# Shaping a nanobody against a Pyrobaculum aerophilum protein

The target is a family 453 protein from Pyrobaculum aerophilum, or possibly one domain of it.

Target sequence: MCLTSDSVLKFYEELDAPLKLLIHYRLKAKFGKSFQEIVSEDPHNVYKALSEALGVHNAELFLHMLYNWLIKKNCATELKYVEMFLGKNLAVGAS

The site is mostly helical. It offers hydrophobic side chains, including P18, L19, L22, L54 and L61, along with the charged D16 and R26 and the polar H57 and N58.

Starting nanobody: EVQLVESGGGVVQPGGSLRLSCVASRIDLRYRVMAWYRQTPGNQRDWLATIDVDGNGYYADSVKGRFTVSRDNAKNTVYLQMNSLRPEDTALYYCRDLFEDYWGQGTLVTVSS

Numbering runs sequentially along each chain, without an antibody numbering scheme. All structures and outcomes here are computed, and none is measured. Every substitution is in the binder, and each round is compared with the baseline, the best design so far.

## Round 1: Y31S and Y58D

What do Y31S and Y58D do to predicted affinity? They lower it sharply.

In the baseline, Y31 in CDR1 rests on the target's H57 and makes a backbone hydrogen bond to N58, while Y58 in CDR2 covers the target's L22 and Y25. The variant has no reliable pose. Trading two aromatic rings for small polar groups plausibly removes too much packing.

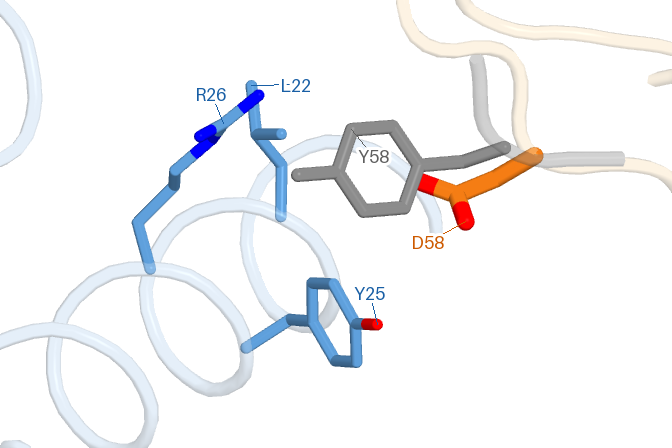
Y58D near target L22, Y25 and R26, with the old side chain gray, the new one orange and target residues blue. The close-ups each come from a single predicted structure, whose polar contacts are dashed; the text follows the consensus of the predictions, so the two can differ.

## Round 2: D52H and F99I

Do D52H and F99I make the binder less effective in the model? Yes, far less.

D52 in CDR2 forms a salt bridge with the target's R26, and F99 in CDR3 lies against its L19, N58 and L61. Histidine lacks the negative charge, and isoleucine lacks the broad ring. Either loss could explain why the variant cannot be placed with confidence.

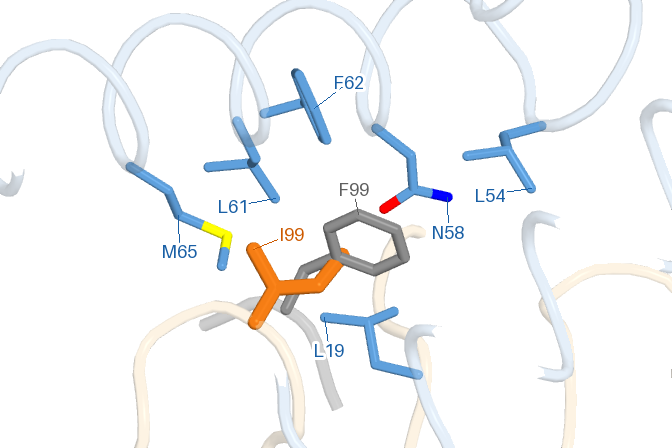
F99I near target L19, L54, N58 and L61.

## Round 3: R32F and L98R

Are R32F and L98R likely to strengthen binding? No, they are predicted to weaken it greatly.

R32 in CDR1 touches and hydrogen-bonds to the target's H57, and L98 in CDR3 sits on its P18 and L19. No dependable pose emerges. A charge on that nonpolar patch is a plausible cause, though phenylalanine also forfeits a hydrogen bond.

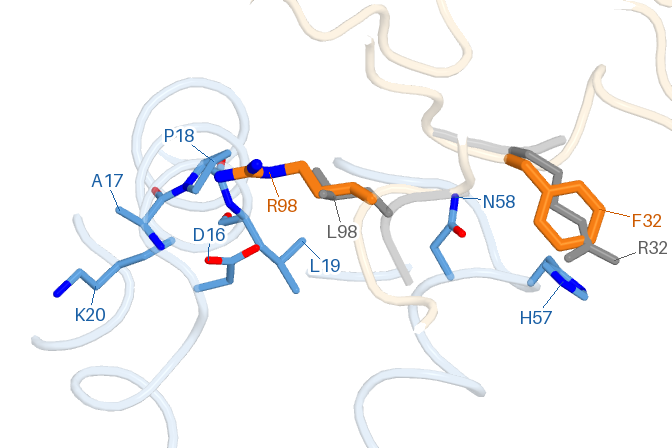
L98R and R32F laid onto the earlier pose, near target P18, L19 and H57.

## Round 4: R32T

Would you keep the R32T variant or drop it? Keep it; predicted binding improves, and it becomes the baseline.

Threonine gives up the arginine's hold on the target's H57 and finds no steady partner, while the binder's T50 gains contact with target L22. Removing a long side chain may let the binder settle differently, but the contacts do not fully explain the gain.

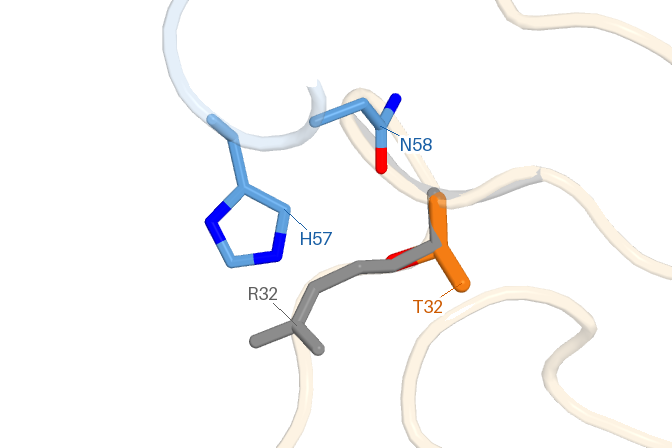
R32T near target H57 and N58.

## Round 5: T32N and N56G

Would T32N with N56G count as affinity maturation? No, predicted affinity erodes badly.

N32 only grazes the target's H57 and N58, and glycine at 56 in CDR2 loses a faint contact with its R26. Such small changes do not account for so large a drop. Glycine might loosen the loop.

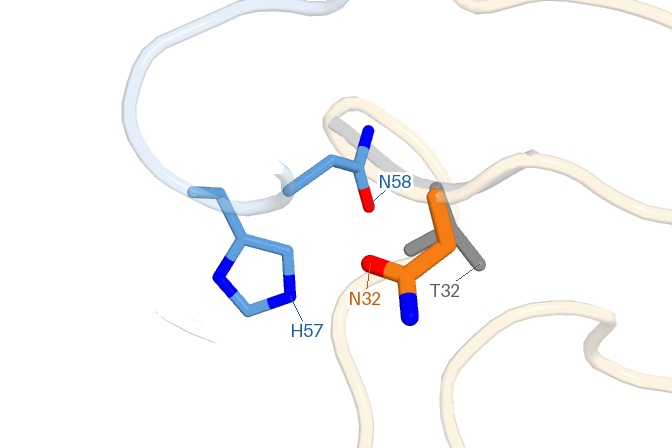
T32N near target H57 and N58.

## Round 6: V33I

What does V33I do to predicted affinity? It leaves it about the same, so the baseline keeps valine.

V33 in CDR1 touches the target's L22. Isoleucine, one carbon larger, also reaches L54 and N58. There is evidently room for it, but extra contact need not bring a benefit.

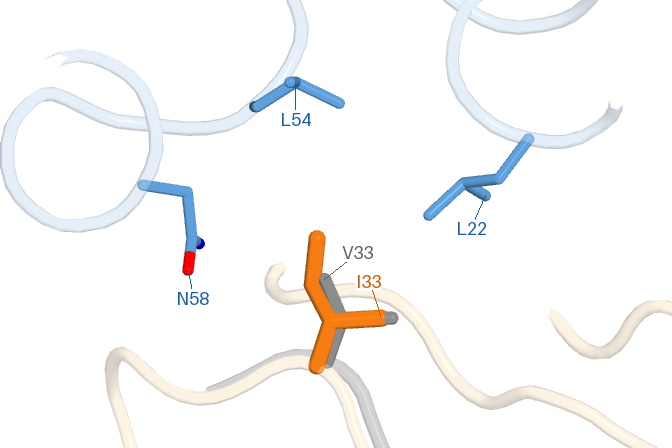
V33I near target L22, L54 and N58.

## Round 7: L98Y and F99L

Do L98Y and F99L leave the binder less effective? Yes, much less, by prediction.

The baseline has L98 on the target's P18 and L19, and F99 across its L19, L54, N58 and L61. The variant's pose is uncertain. Moving the aromatic ring one position along keeps similar overall bulk but probably spoils the shape match.

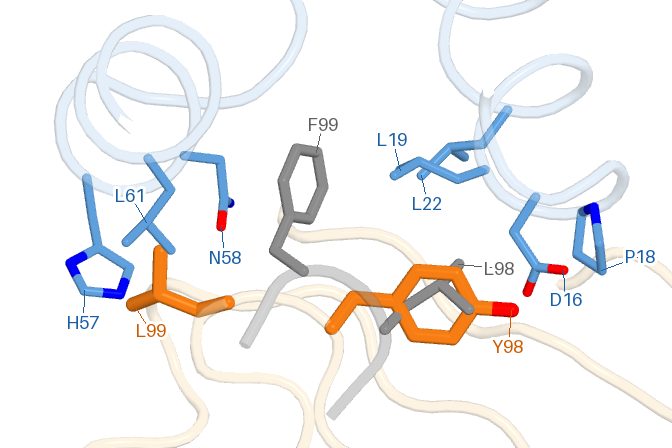
F99L and L98Y laid onto the earlier pose, near target P18, L19, N58 and L61.

## Round 8: T32H and V53I

Are T32H and V53I likely to strengthen binding? Yes, the model favors them, and both enter the baseline.

H32 lies against the target's H57, where threonine had no steady contact. In CDR2, V53 only brushed the target's L54 and N58, whereas I53 packs against L54. The binder's E100 also gains a hydrogen bond to H57. Both new side chains seem to fill space usefully, and the credit cannot be divided.

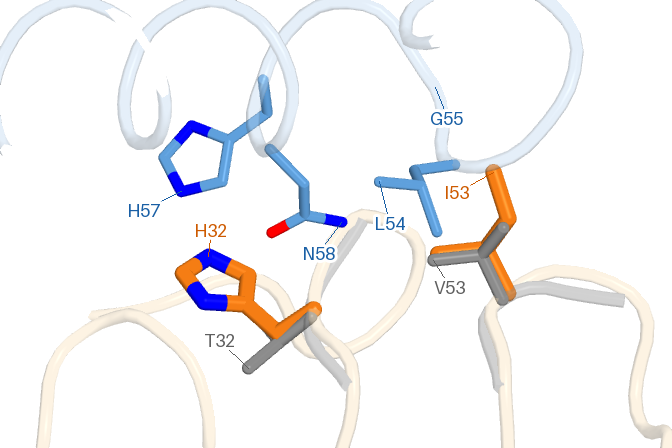
V53I and T32H near target L54, H57 and N58.

## Round 9: D52Q and F99V

Would you keep or drop D52Q with F99V? Drop it; predicted binding suffers severely.

Glutamine cannot reproduce D52's salt bridge to the target's R26, and valine is probably too short to span L19, L54, N58 and L61 as F99 does. No convincing pose results. As in round 2, charge and ring disappear together, so their roles remain entangled.

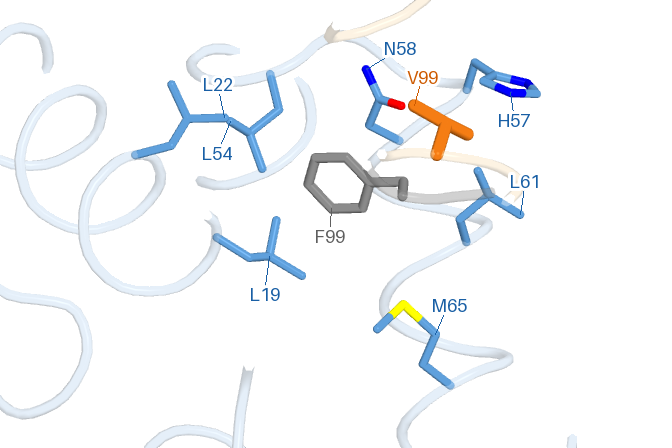
F99V laid onto the earlier pose, near target L19, L54, N58 and L61.

## Round 10: L98R and E100F

Would L98R and E100F be considered affinity-maturing changes? No, computed affinity falls steeply.

Arginine again replaces the leucine on the target's P18 and L19. E100 in CDR3 rests on target L61 and hydrogen-bonds to H57, a bond phenylalanine's ring cannot make. The model finds no trustworthy pose, and either mismatch may be responsible.

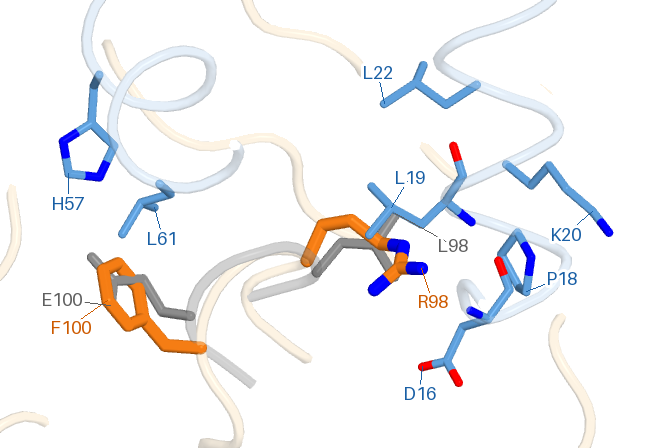
L98R and E100F laid onto the earlier pose, near target P18, L19, H57 and L61.

## Round 11: H32S and N56E

What do H32S and N56E do to predicted affinity? They lower it.

Serine loses the histidine's packing on the target's H57. Glutamate at 56 might be expected to attract the target's R26, which N56 brushes, yet it makes no steady contact. The pair appears to surrender packing without gaining a salt bridge.

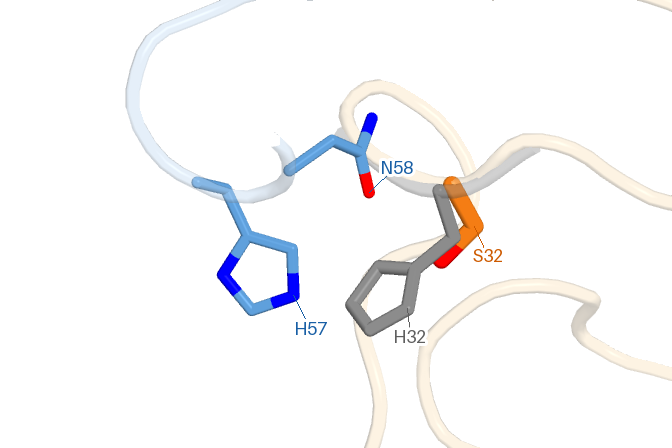
H32S near target H57 and N58.

## Round 12: Y58W and L98F

Do Y58W and L98F render the binder less effective? Yes, the prediction is far poorer.

Y58 fits against the target's L22 and Y25, and L98 against its P18 and L19. Both replacements are hydrophobic but larger, and the variant lacks a well-defined pose. Crowding at either spot is a reasonable guess.

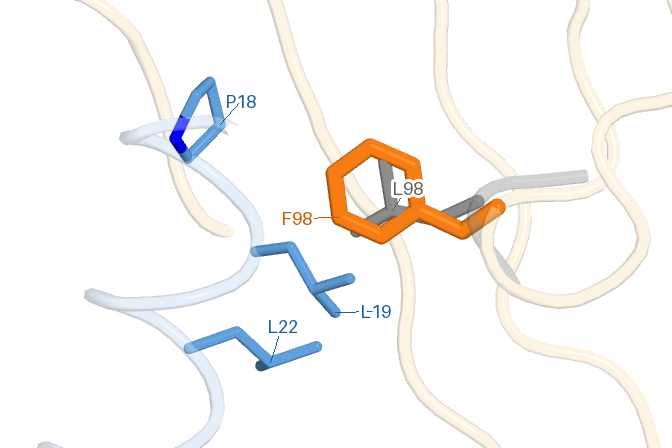
L98F near target P18, L19 and L22.

## Round 13: L98Y

Is L98Y likely to strengthen binding? No, it is predicted to weaken it greatly.

With leucine's fit on the target's P18 and L19 gone, the binder cannot be positioned reliably. This single substitution could account for round 7 without any help from F99L. A long, rigid ring with a hydroxyl seems ill suited to this patch.

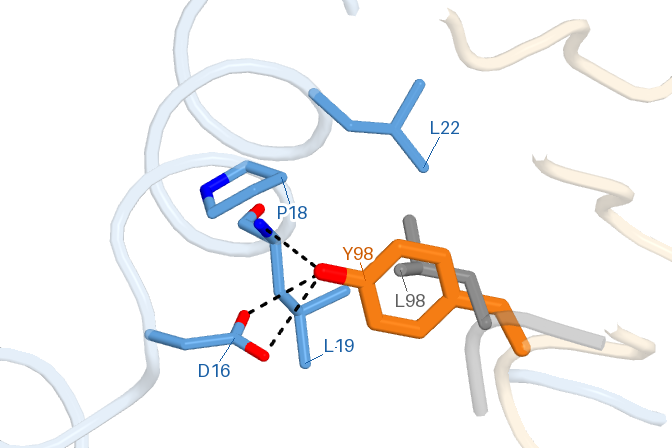
L98Y near target D16, P18, L19 and L22.

## Round 14: V33I and D54F

Would you keep or drop V33I with D54F? Keep it; predicted binding improves, and both join the baseline.

I33 again extends from the target's L22 to its L54 and N58. In CDR2, D54's salt bridge to target R26 gives way to F54 packing on R26 and A53, and the binder's L98 gains contact with L22. An aromatic face can lie well along arginine, and D52 still supplies a countercharge. Round 6 hints that F54 matters more, but V33I was neutral on a different baseline, so the gain belongs to the pair.

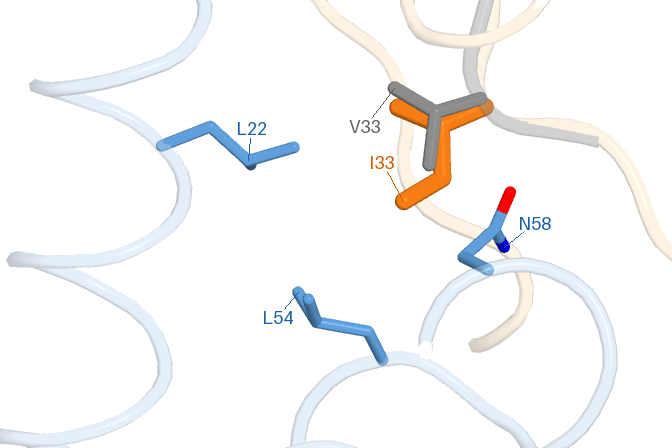
V33I near target L22, L54 and N58.

## Round 15: Y58G and E100I

Would Y58G with E100I qualify as affinity maturation? No, modelled affinity erodes sharply.

Glycine loses Y58's contacts with the target's L22, Y25 and R26. I100 lacks the hydrogen bond to target H57 and only skims L61. The binder's F99 picks up M65, but its W47 leaves L21, F54 leaves A53, and R96 loses its salt bridge to D16. These scattered losses suggest the whole binder shifts.

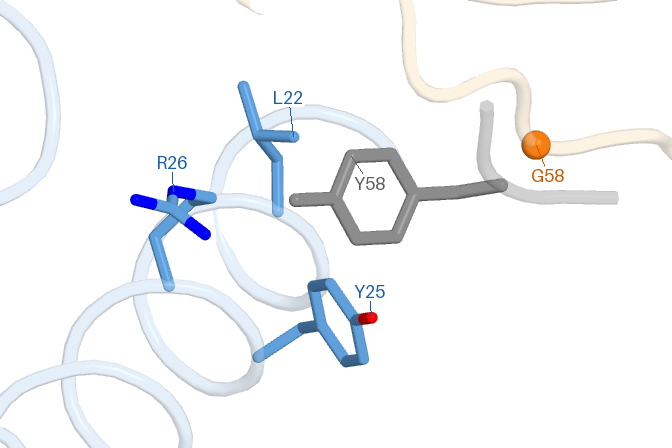
Y58G near target L22, Y25 and R26.

## Round 16: Y31F and H32Y

What do Y31F and H32Y do to predicted affinity? They reduce it.

Both new rings still touch the target's H57, and the backbone hydrogen bond from position 31 to N58 survives. Farther away, the binder's F99 exchanges target I23 for F62 and M65, while the W47 contact with L21 and the R96 salt bridge to D16 vanish. The local contacts do not explain the drop, which may reflect a small tilt of the binder.

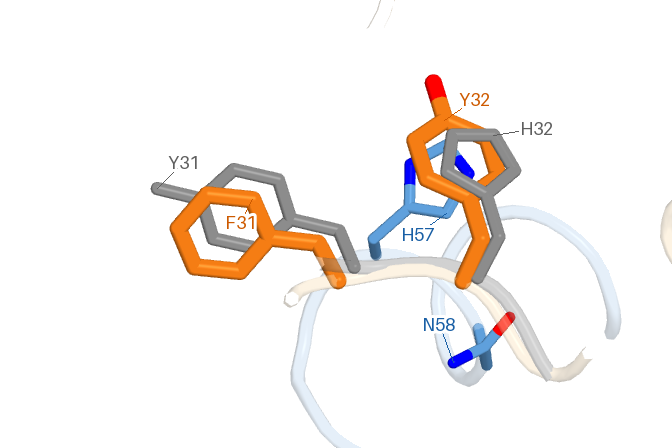
Y31F and H32Y near target H57 and N58.

## Round 17: L98V

Does L98V make the binder less effective in the model? Yes, far less.

Leucine touches the target's P18, L19 and L22, whereas valine reaches only L19. The binder's F99 also trades target I23 for M65. Since both the smaller valine and the larger tyrosine fare badly, this position seems to demand a particular shape as well as hydrophobicity.

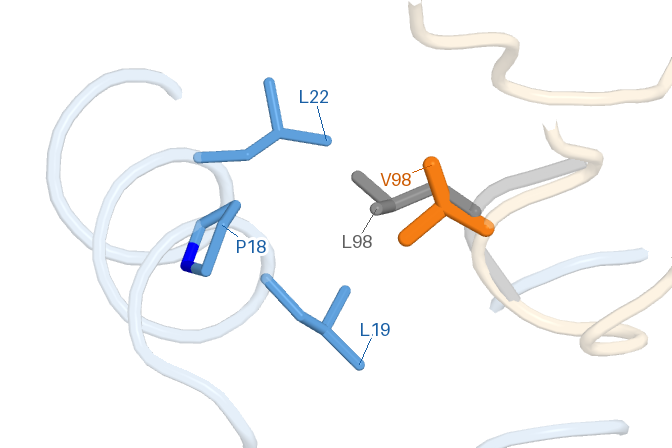
L98V near target P18, L19 and L22.

## Round 18: D52E and F54Y

Are D52E and F54Y likely to strengthen binding? No, they are predicted to be roughly neutral, and the baseline stands.

The binder's new glutamate preserves both the packing and the salt bridge with target R26. Y54 exchanges packing on R26 and A53 for a hydrogen bond to the backbone of the target's own E52, and the binder's W47 loses target L21. These gains and losses may simply cancel.

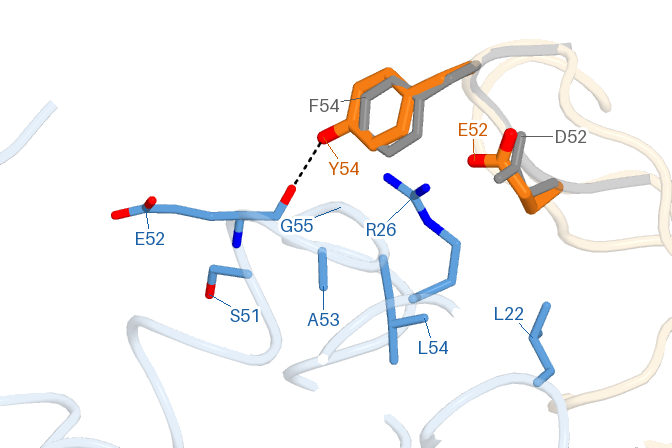
F54Y and D52E near target R26, E52 and A53.

## Round 19: Y58H

Would you keep the Y58H variant or drop it? Drop it; predicted binding suffers.

Tyrosine spans the target's L22, Y25 and R26, but histidine holds only Y25, and the binder's L98 also loses L22. The smaller, more polar ring probably covers too little of this surface.

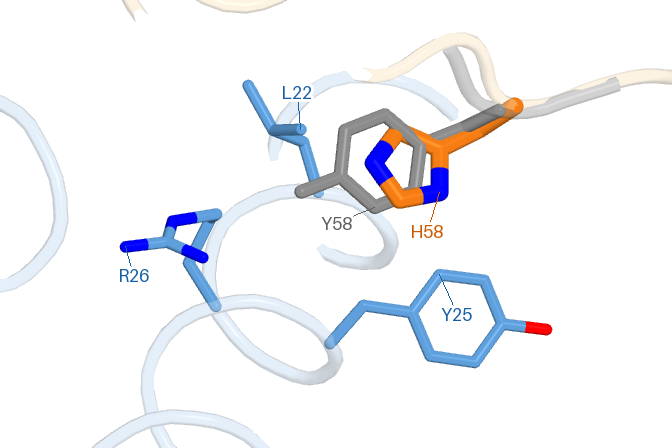
Y58H near target L22, Y25 and R26.

## What this target wants from a binder

The best design is the baseline from round 14, carrying R32H, V33I, V53I and D54F. It is predicted to bind far better than the start, and its interface is modelled with confidence.

Final nanobody: EVQLVESGGGVVQPGGSLRLSCVASRIDLRYHIMAWYRQTPGNQRDWLATIDIFGNGYYADSVKGRFTVSRDNAKNTVYLQMNSLRPEDTALYYCRDLFEDYWGQGTLVTVSS

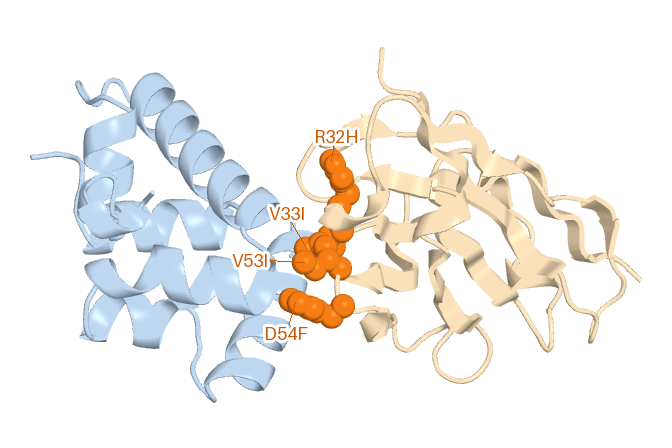
The final complex, with the target pale blue, the binder pale orange and side chains that differ from the start as orange spheres.

The predictions favor closely fitted hydrophobic side chains. The clearest case is the binder's L98 on target P18, L19 and L22, followed by Y58 across target L22, Y25 and R26. F99 spreads over target L19, I23, L54, N58 and L61, and every variant replacing it fares badly, though each carries a second substitution. The binder's I33 and I53 meet target L54, while W47 and T50 add packing on the stretch from P18 to L22.

Around this core, the predictions favor an acid at binder position 52 and an aromatic ring at 54, both near target R26. They also favor Y31, H32 and E100 around target H57, with R96 paired to target D16.

The changes to avoid, on this computed evidence, are resizing L98 and shrinking Y58. Paired substitutions also caution against a charge at 98, a smaller residue at 99, and removing the acid at 52 or 100.